Designing a minibinder against an archaeal PIN domain nuclease

A histidine on a helix marks this site on the target, an archaeal PIN domain nuclease. Around it lie hydrophobic side chains, several acidic residues and a loop carrying two arginines. All structures and binding effects described here are computed, and none has been measured.

Target sequence: MAEYLLDASALLPLILQLGHEVFDHVSRLVALTLTPYEVGNALWKEALTGRVRRVEPVAQLLHEFLKSIKLLDVRDSWTRVVELAVEEKLTFYDAAYIYVSRVEKLILVSEDADLLKRGAIKTSELVEKLRGTQL

Starting binder sequence: GPQRFTFQLAPDLVLTLAISPVQVDGRPKLRFMAIWFDVDPDGEREVDALKILDVDPSAEASRAALREIGEVSEEVLRR

The predicted pose of the binder on its target:
């Protein structure tokens, strides 16, 4: 049963902290169909700035992780996401994560300050929860 | 479950290896997933290399996978 919704900012920190262990928990983790595009763009920026020295192995690891988890979308709720974004003054992308976390009753995981203010937990807290419980 | 191994190749370089059964096109395979991490003094990690090998579940294929991982280890160490 899925428990956690990951945004793009959480993926790399999670994989770097857990390594292979992340694959023990893939049934508990979901992301959005949007997430691969966001993390792809983030990784491209990290490569351009030199913050990631070797982009190809990182991309391959992210690819394996993204293939192993379910991705959710907002196709059937698109207008509600637009309304949420306008109402709460969020980007559409942030509203999609918040909307899905509320409807699916998932704990949102993010490093983004705007999402943290709205009840998301940090990646480090997720690591503690994954290692501390199999309840 | 997966079998996991950790090899300290250098003071700041760790090879982590997981070996697990998988299905590839409906056929049973063993997956060797090797991640080489550069580790700084604070314990923060970066991925230096990744190798994924799906092999027949035999001793001979496993030895070949380990040889290939060893070859990558030598390349990573030369950097």
């Amino acid at each position: 049963m899925a428990e956690y919704l990951l945004d793009a900012s959480a993926l790399l920190p999670l994989i770097l902290q857990l390594g292979h262990e992340v694959f023990d928990h893939v049934s508990r983790l979901v992301a959005l169909t949007l997430t691969p595009y966001e993390v792809g763009n983030a990784l491209w920026k990290e490569a351009l700035t030199g913050r990631v020295r070797r982009v190809e192995p990182v991309a391959q690891l992210l690819h394996e992780f993204l293939k192993s988890i379910k991705l959710l979308d907002v196709r059937d709720s698109w207008t509600r996401v637009v309304e949420l974004a306008v109402e709460e003054k969020l980007t559409f992308y942030d509203a999609a994560y918040i909307y899905v976390s509320r409807v699916e009753k998932l704990i949102l995981v993010s490093e983004d300050a705007d999402l943290l203010k709205r009840g998301a937990i940090k990646t480090s807290e997720l690591v503690e929860k994954l290692r501390g419980t199999q309840l | 479950g997966p079998q996991r191994f950790t090899f300290q190749l250098a003071p700041d370089l760790v090879l982590t290896l997981a070996i697990s059964p998988v299905q590839v096109d409906g056929r049973p395979k063993l997956r060797f997933m090797a991640i080489w991490f550069d580790v700084d003094p604070d314990g923060e990690r970066e991925v230096d290399a990744l190798k994924i090998l799906d092999v027949d579940p035999s001793a001979e294929a496993s030895r070949a996978a380990l040889r290939e991982i060893g070859e990558v280890s030598e390349e990573v160490l030369r950097r």

The 79-residue binder meets the target mainly through four strands, with strands 1 to 3 reaching the histidine, target H20. Every mutation is in the binder, and each mutant is compared with the baseline, the best design so far.

1. What does V47I do on strand 4? It ranks better and becomes the baseline. Valine packs against target P57 and V58; isoleucine, one carbon larger, keeps both and also reaches L16. Fuller coverage of this hydrophobic patch probably outweighs the loss of a salt bridge between binder D48 and target R54.

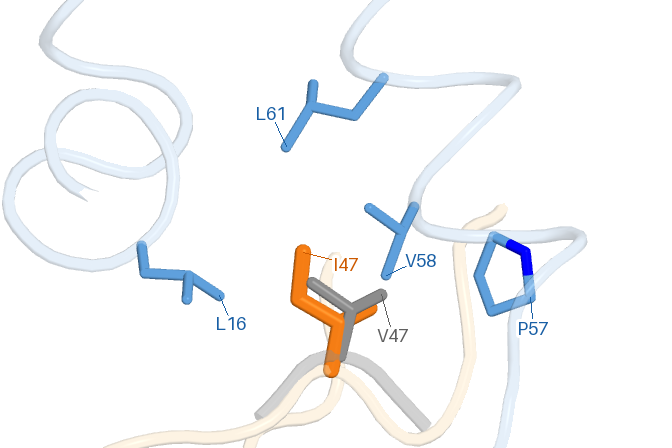
V47I is shown with target L16, P57, V58 and L61, with the old side chain gray, the new one orange and target residues blue. Each close-up shows one of several predicted models, with close polar atoms joined by dashes; some don't hold up in repeat predictions, and the text doesn't count them.

2. How do L17F, E46K and L50F fare together? They are predicted to weaken binding and are dropped. On strand 4, F50 adds target E64 to leucine's contacts, but K46 gives up the salt bridge to target R53, and binder R45 loses a hydrogen bond to Q17. Position 17 only grazes H20 either way. The charge reversal is a plausible cause, though it is not isolated.

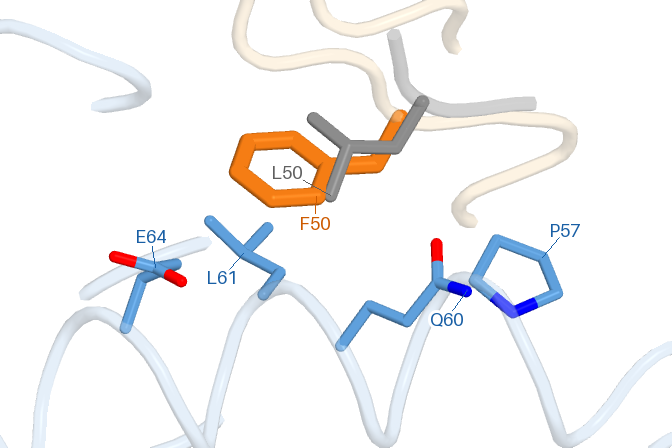
L50F is shown with target P57, Q60, L61 and E64.

3. What follows from A18V, D38V and I52D? The mutant ranks far worse, with no reliable pose. In the baseline, A18 rests on target H20, D38 pairs with R53, and I52 packs against E64. An aspartate at 52 could repel that glutamate, but any of the three mutations may contribute.

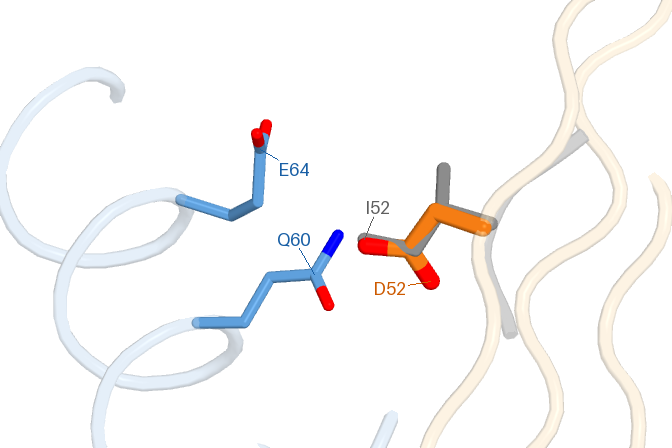
I52D, overlaid on the baseline pose, is shown with target Q60 and E64.

4. What happens with R45F and R79K? The pair comes out far behind in the prediction, and its placement is uncertain. R45, on strand 4, hydrogen-bonds to the backbone of target L16 and Q17, which a phenylalanine side chain cannot do. Lysine keeps the positive charge at the binder's last position, near target R54.

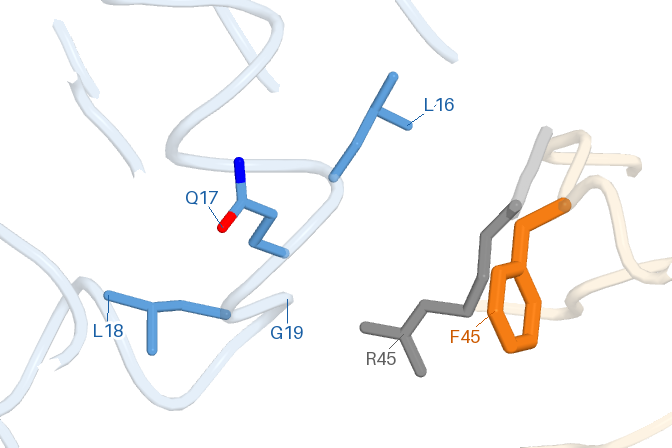
R45F is shown with target L16, Q17, L18 and G19.

5. And R45I alone? Predicted affinity decreases sharply. Isoleucine only brushes target L16, and both hydrogen bonds to the target backbone disappear. Arginine's reach and hydrogen-bond donors therefore seem important here, which could also account for the previous mutant.

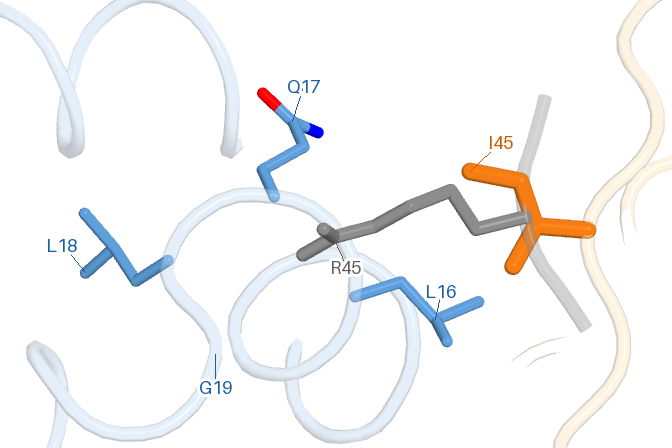
R45I is shown with target L16, Q17, L18 and G19.

6. How does the binder respond to R4M, E46L and R79F? It ranks much worse, and no dependable complex emerges. On strand 1, baseline R4 hydrogen-bonds to target H20, packs against H20 and E21, and pairs with D24, while E46 pairs with R53. Hydrophobic replacements can form neither salt bridge, and relieving the like-charge contact between R79 and target R54 evidently does not compensate.

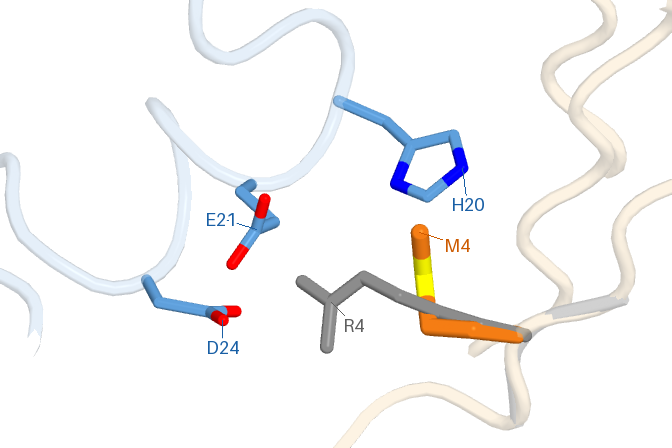
R4M, overlaid on the baseline pose, is shown with target H20, E21 and D24.

7. What is the effect of A18S with D38I? The modelled interface improves, and both mutations join the baseline. S18, on strand 2, packs against target H20 as alanine does, while I38, on strand 3, gives up the salt bridge to R53. Binder T16 and M33 gain hydrogen bonds to H20, although R4 loses one. A better fit around the histidine may explain the gain, but neither mutation can be credited separately.

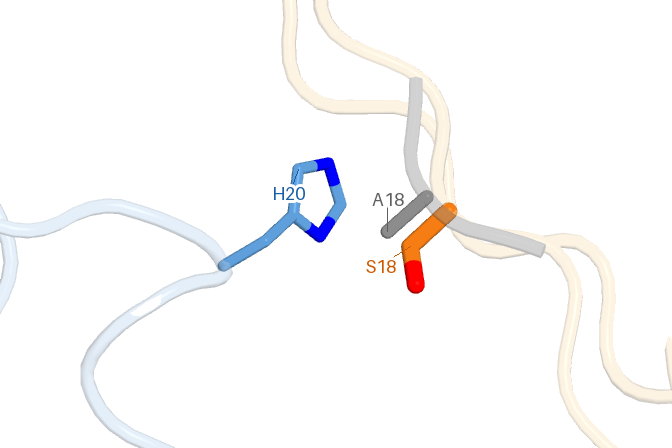
A18S is shown with target H20.

8. Where do T6V and D48E leave the design? It ranks about the same, so the baseline stays. D48, on strand 4, currently pairs with target R53; the longer glutamate pairs with both R53 and R54 and packs against R54. Position 6 makes no lasting target contact in either form. The added contacts bring no net gain in this combination.

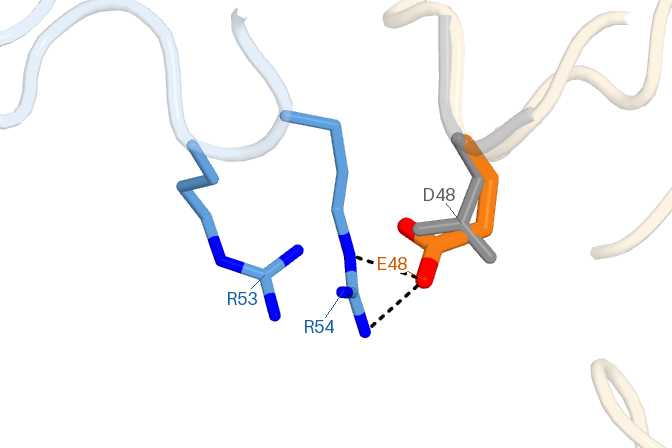
D48E is shown with target R53 and R54.

9. What comes of M33F, F37Y and I52V? The modelled interface deteriorates greatly. On strand 3, M33 packs against target H20 and F23 and makes a backbone hydrogen bond to H20. Phenylalanine extends the packing to L61 and E64 but loses that bond, perhaps because its rigid ring shifts the strand. Y37 remains marginal and V52 still touches E64, but their effects cannot be separated out.

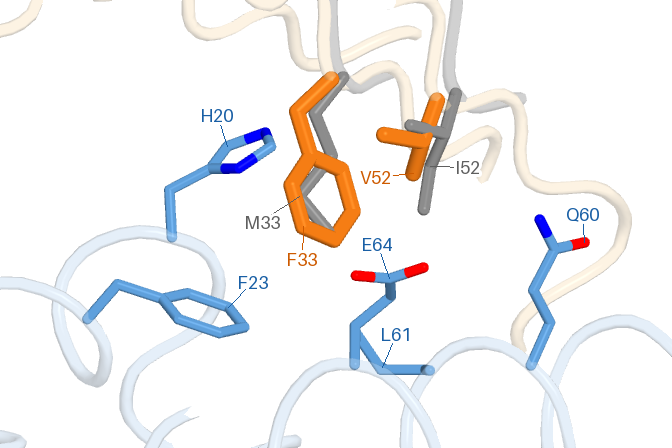
M33F and I52V are shown with target H20, F23, Q60, L61 and E64.

10. What does R4M do by itself? It is predicted to weaken binding severely. Methionine still packs against target H20 but loses both the hydrogen bond to its backbone and the salt bridge to D24. With packing preserved, the result points to arginine's charged tip as the valuable part.

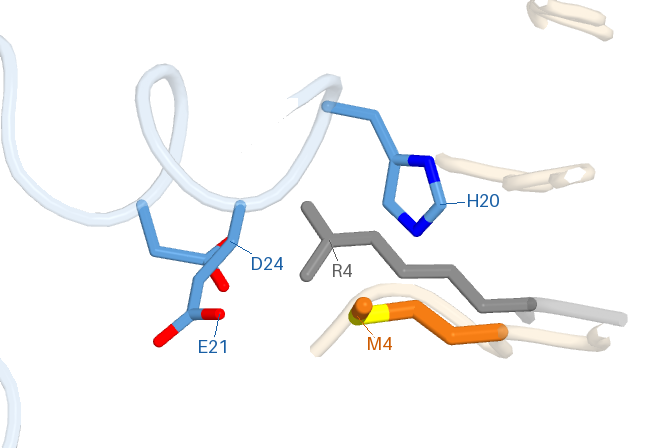
R4M is shown with target H20, E21 and D24.

11. How about R4L with A49L? This mutant ranks far worse and lacks a trustworthy pose. Leucine, like methionine, cannot supply the polar contacts of R4 to target H20 and D24. A49, on strand 4, barely reaches target P57, and the effect of enlarging it remains unknown.

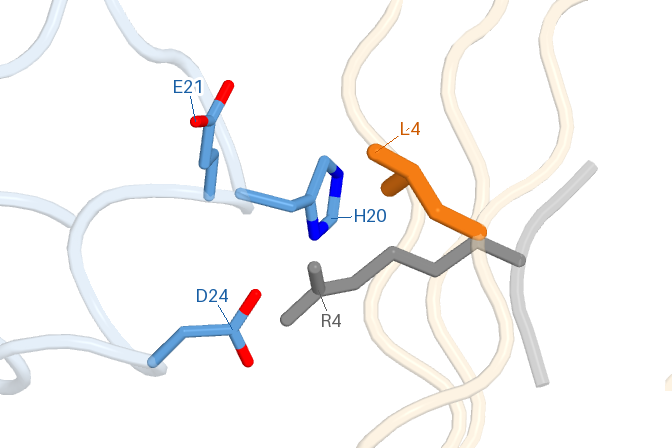
R4L is shown with target H20, E21 and D24.

12. What do R4E and L50A bring? They bring a large decrease in predicted affinity. E4 places a negative charge beside target D24, replacing attraction with likely repulsion. A50 keeps contact with P57 and L61 but no longer reaches Q60. The hydrogen bonds from binder T16 and M33 to H20 also vanish, suggesting a disturbance across several strands.

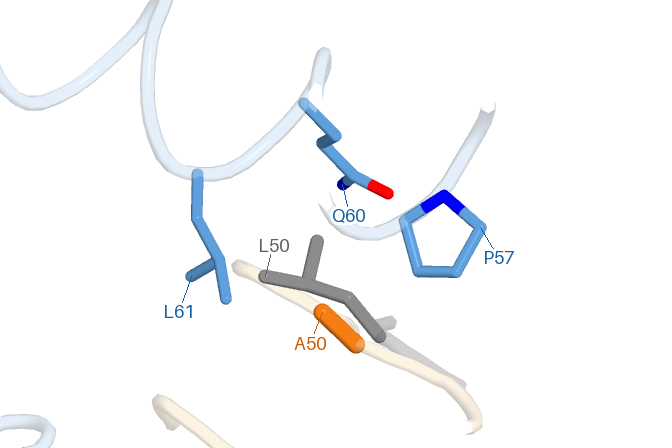
L50A is shown with target P57, Q60 and L61.

13. How do I38W, E46V and R79Y compare with the baseline? They come out far behind in the prediction. W38 only skims target R53, as isoleucine does. V46 loses glutamate's light contacts with L16 and R53, and Y79 leaves the neighbourhood of R54. These small contact changes do not explain so large a drop.

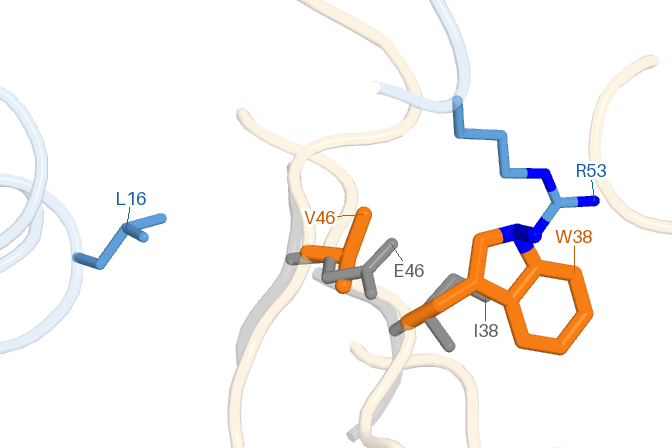
E46V and I38W are shown with target L16 and R53.

14. What is the result of T16S, M33T and R79W? The design ranks much worse, with no credible pose. Baseline T16 and M33 both hydrogen-bond to target H20, and M33 also packs against H20 and F23. Shortening both side chains may leave the histidine poorly supported, although the bulky tryptophan near target R54 could also matter.

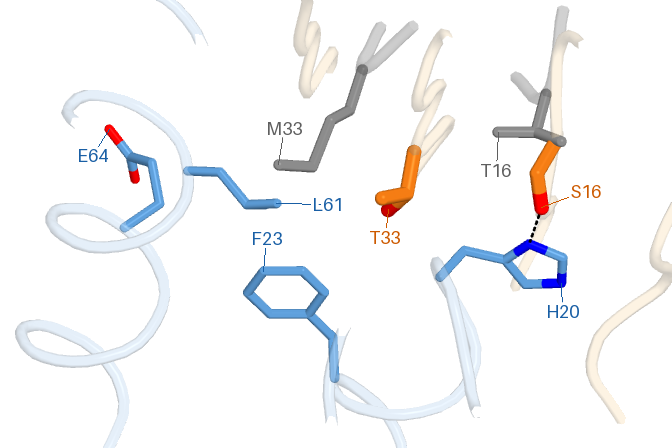
M33T and T16S are shown with target H20, F23, L61 and E64.

15. What does R31Y do on strand 3? The modelled interface deteriorates sharply. Arginine forms a salt bridge with target E64, whereas tyrosine offers it a neutral hydrogen bond. Because this is the only mutation, it suggests that this glutamate is better served by an opposite charge.

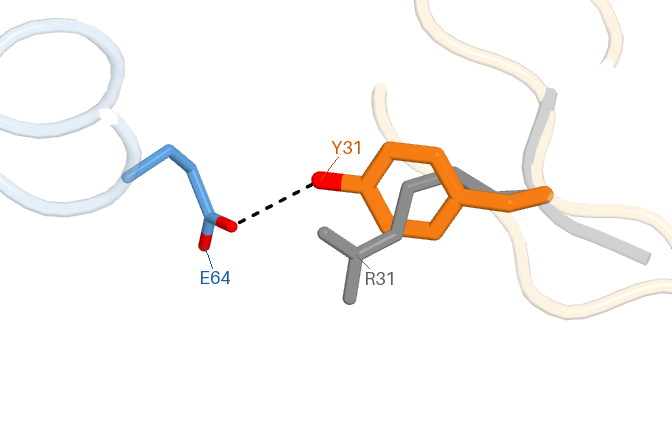
R31Y is shown with target E64.

16. What happens when D48E comes with D56E and R63E? The combination is predicted to strengthen binding and becomes the baseline. E48 again adds a salt bridge and packing with target R54 while keeping R53. Positions 56, in a loop, and 63, in the helix, have no persistent target contact before or after. Since D48E gives no gain alongside T6V, these two may help indirectly, through the fold or overall charge, but the contacts do not settle it.

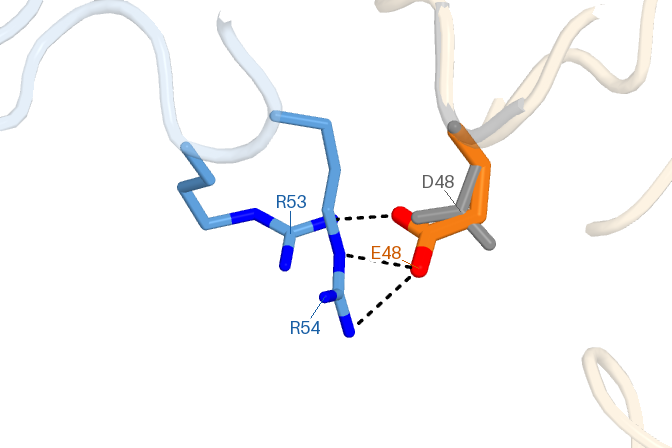
D48E is shown with target R53 and R54.

17. How do E46I and I47V fare on strand 4? They rank far worse, and the baseline stands. I46 loses the salt bridge to target R53, and V47 keeps P57 and V58 but lets go of L16. Binder I35 also loses its packing on G19, and R45 its hydrogen bond to Q17. Both mutations plausibly contribute, since the first mutant favors isoleucine at 47.

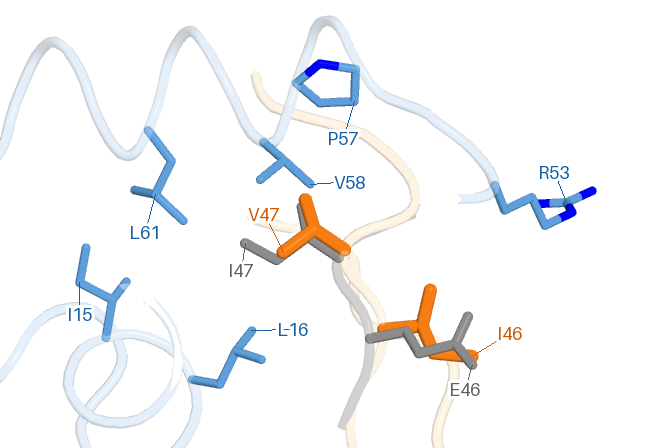
I47V and E46I are shown with target I15, L16, R53, P57, V58 and L61.

The best design is mutant 16, which carries A18S, D38I, V47I, D48E, D56E and R63E. It ranks far better than the start, and its interface is predicted with confidence.

Final binder sequence: GPQRFTFQLAPDLVLTLSISPVQVDGRPKLRFMAIWFIVDPDGEREIEALKILDVEPSAEASEAALREIGEVSEEVLRR

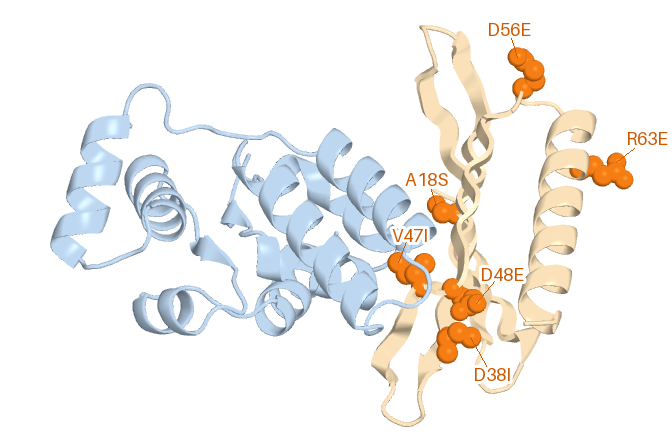
The final complex is shown with the target pale blue, the binder pale orange and side chains that differ from the start as orange spheres.

For this target, the predictions favor surrounding H20 with packing and hydrogen bonds, supplied by binder R4, T16, S18, M33 and I35. Single mutations give the firmest guidance: arginine at 4 for target D24 and the H20 backbone, arginine at 31 for E64, arginine at 45 for the L16 and Q17 backbone, and isoleucine at 47 for L16, P57 and V58.

With less certainty, the predictions favor glutamates at 46 and 48 facing target R53 and R54, and aliphatic side chains at 50 and 52 along the helix from P57 to E64. They argue against replacing the arginines at 4, 31 and 45 with uncharged residues, putting acids beside target D24 or E64, or adding bulk at the expense of hydrogen bonds.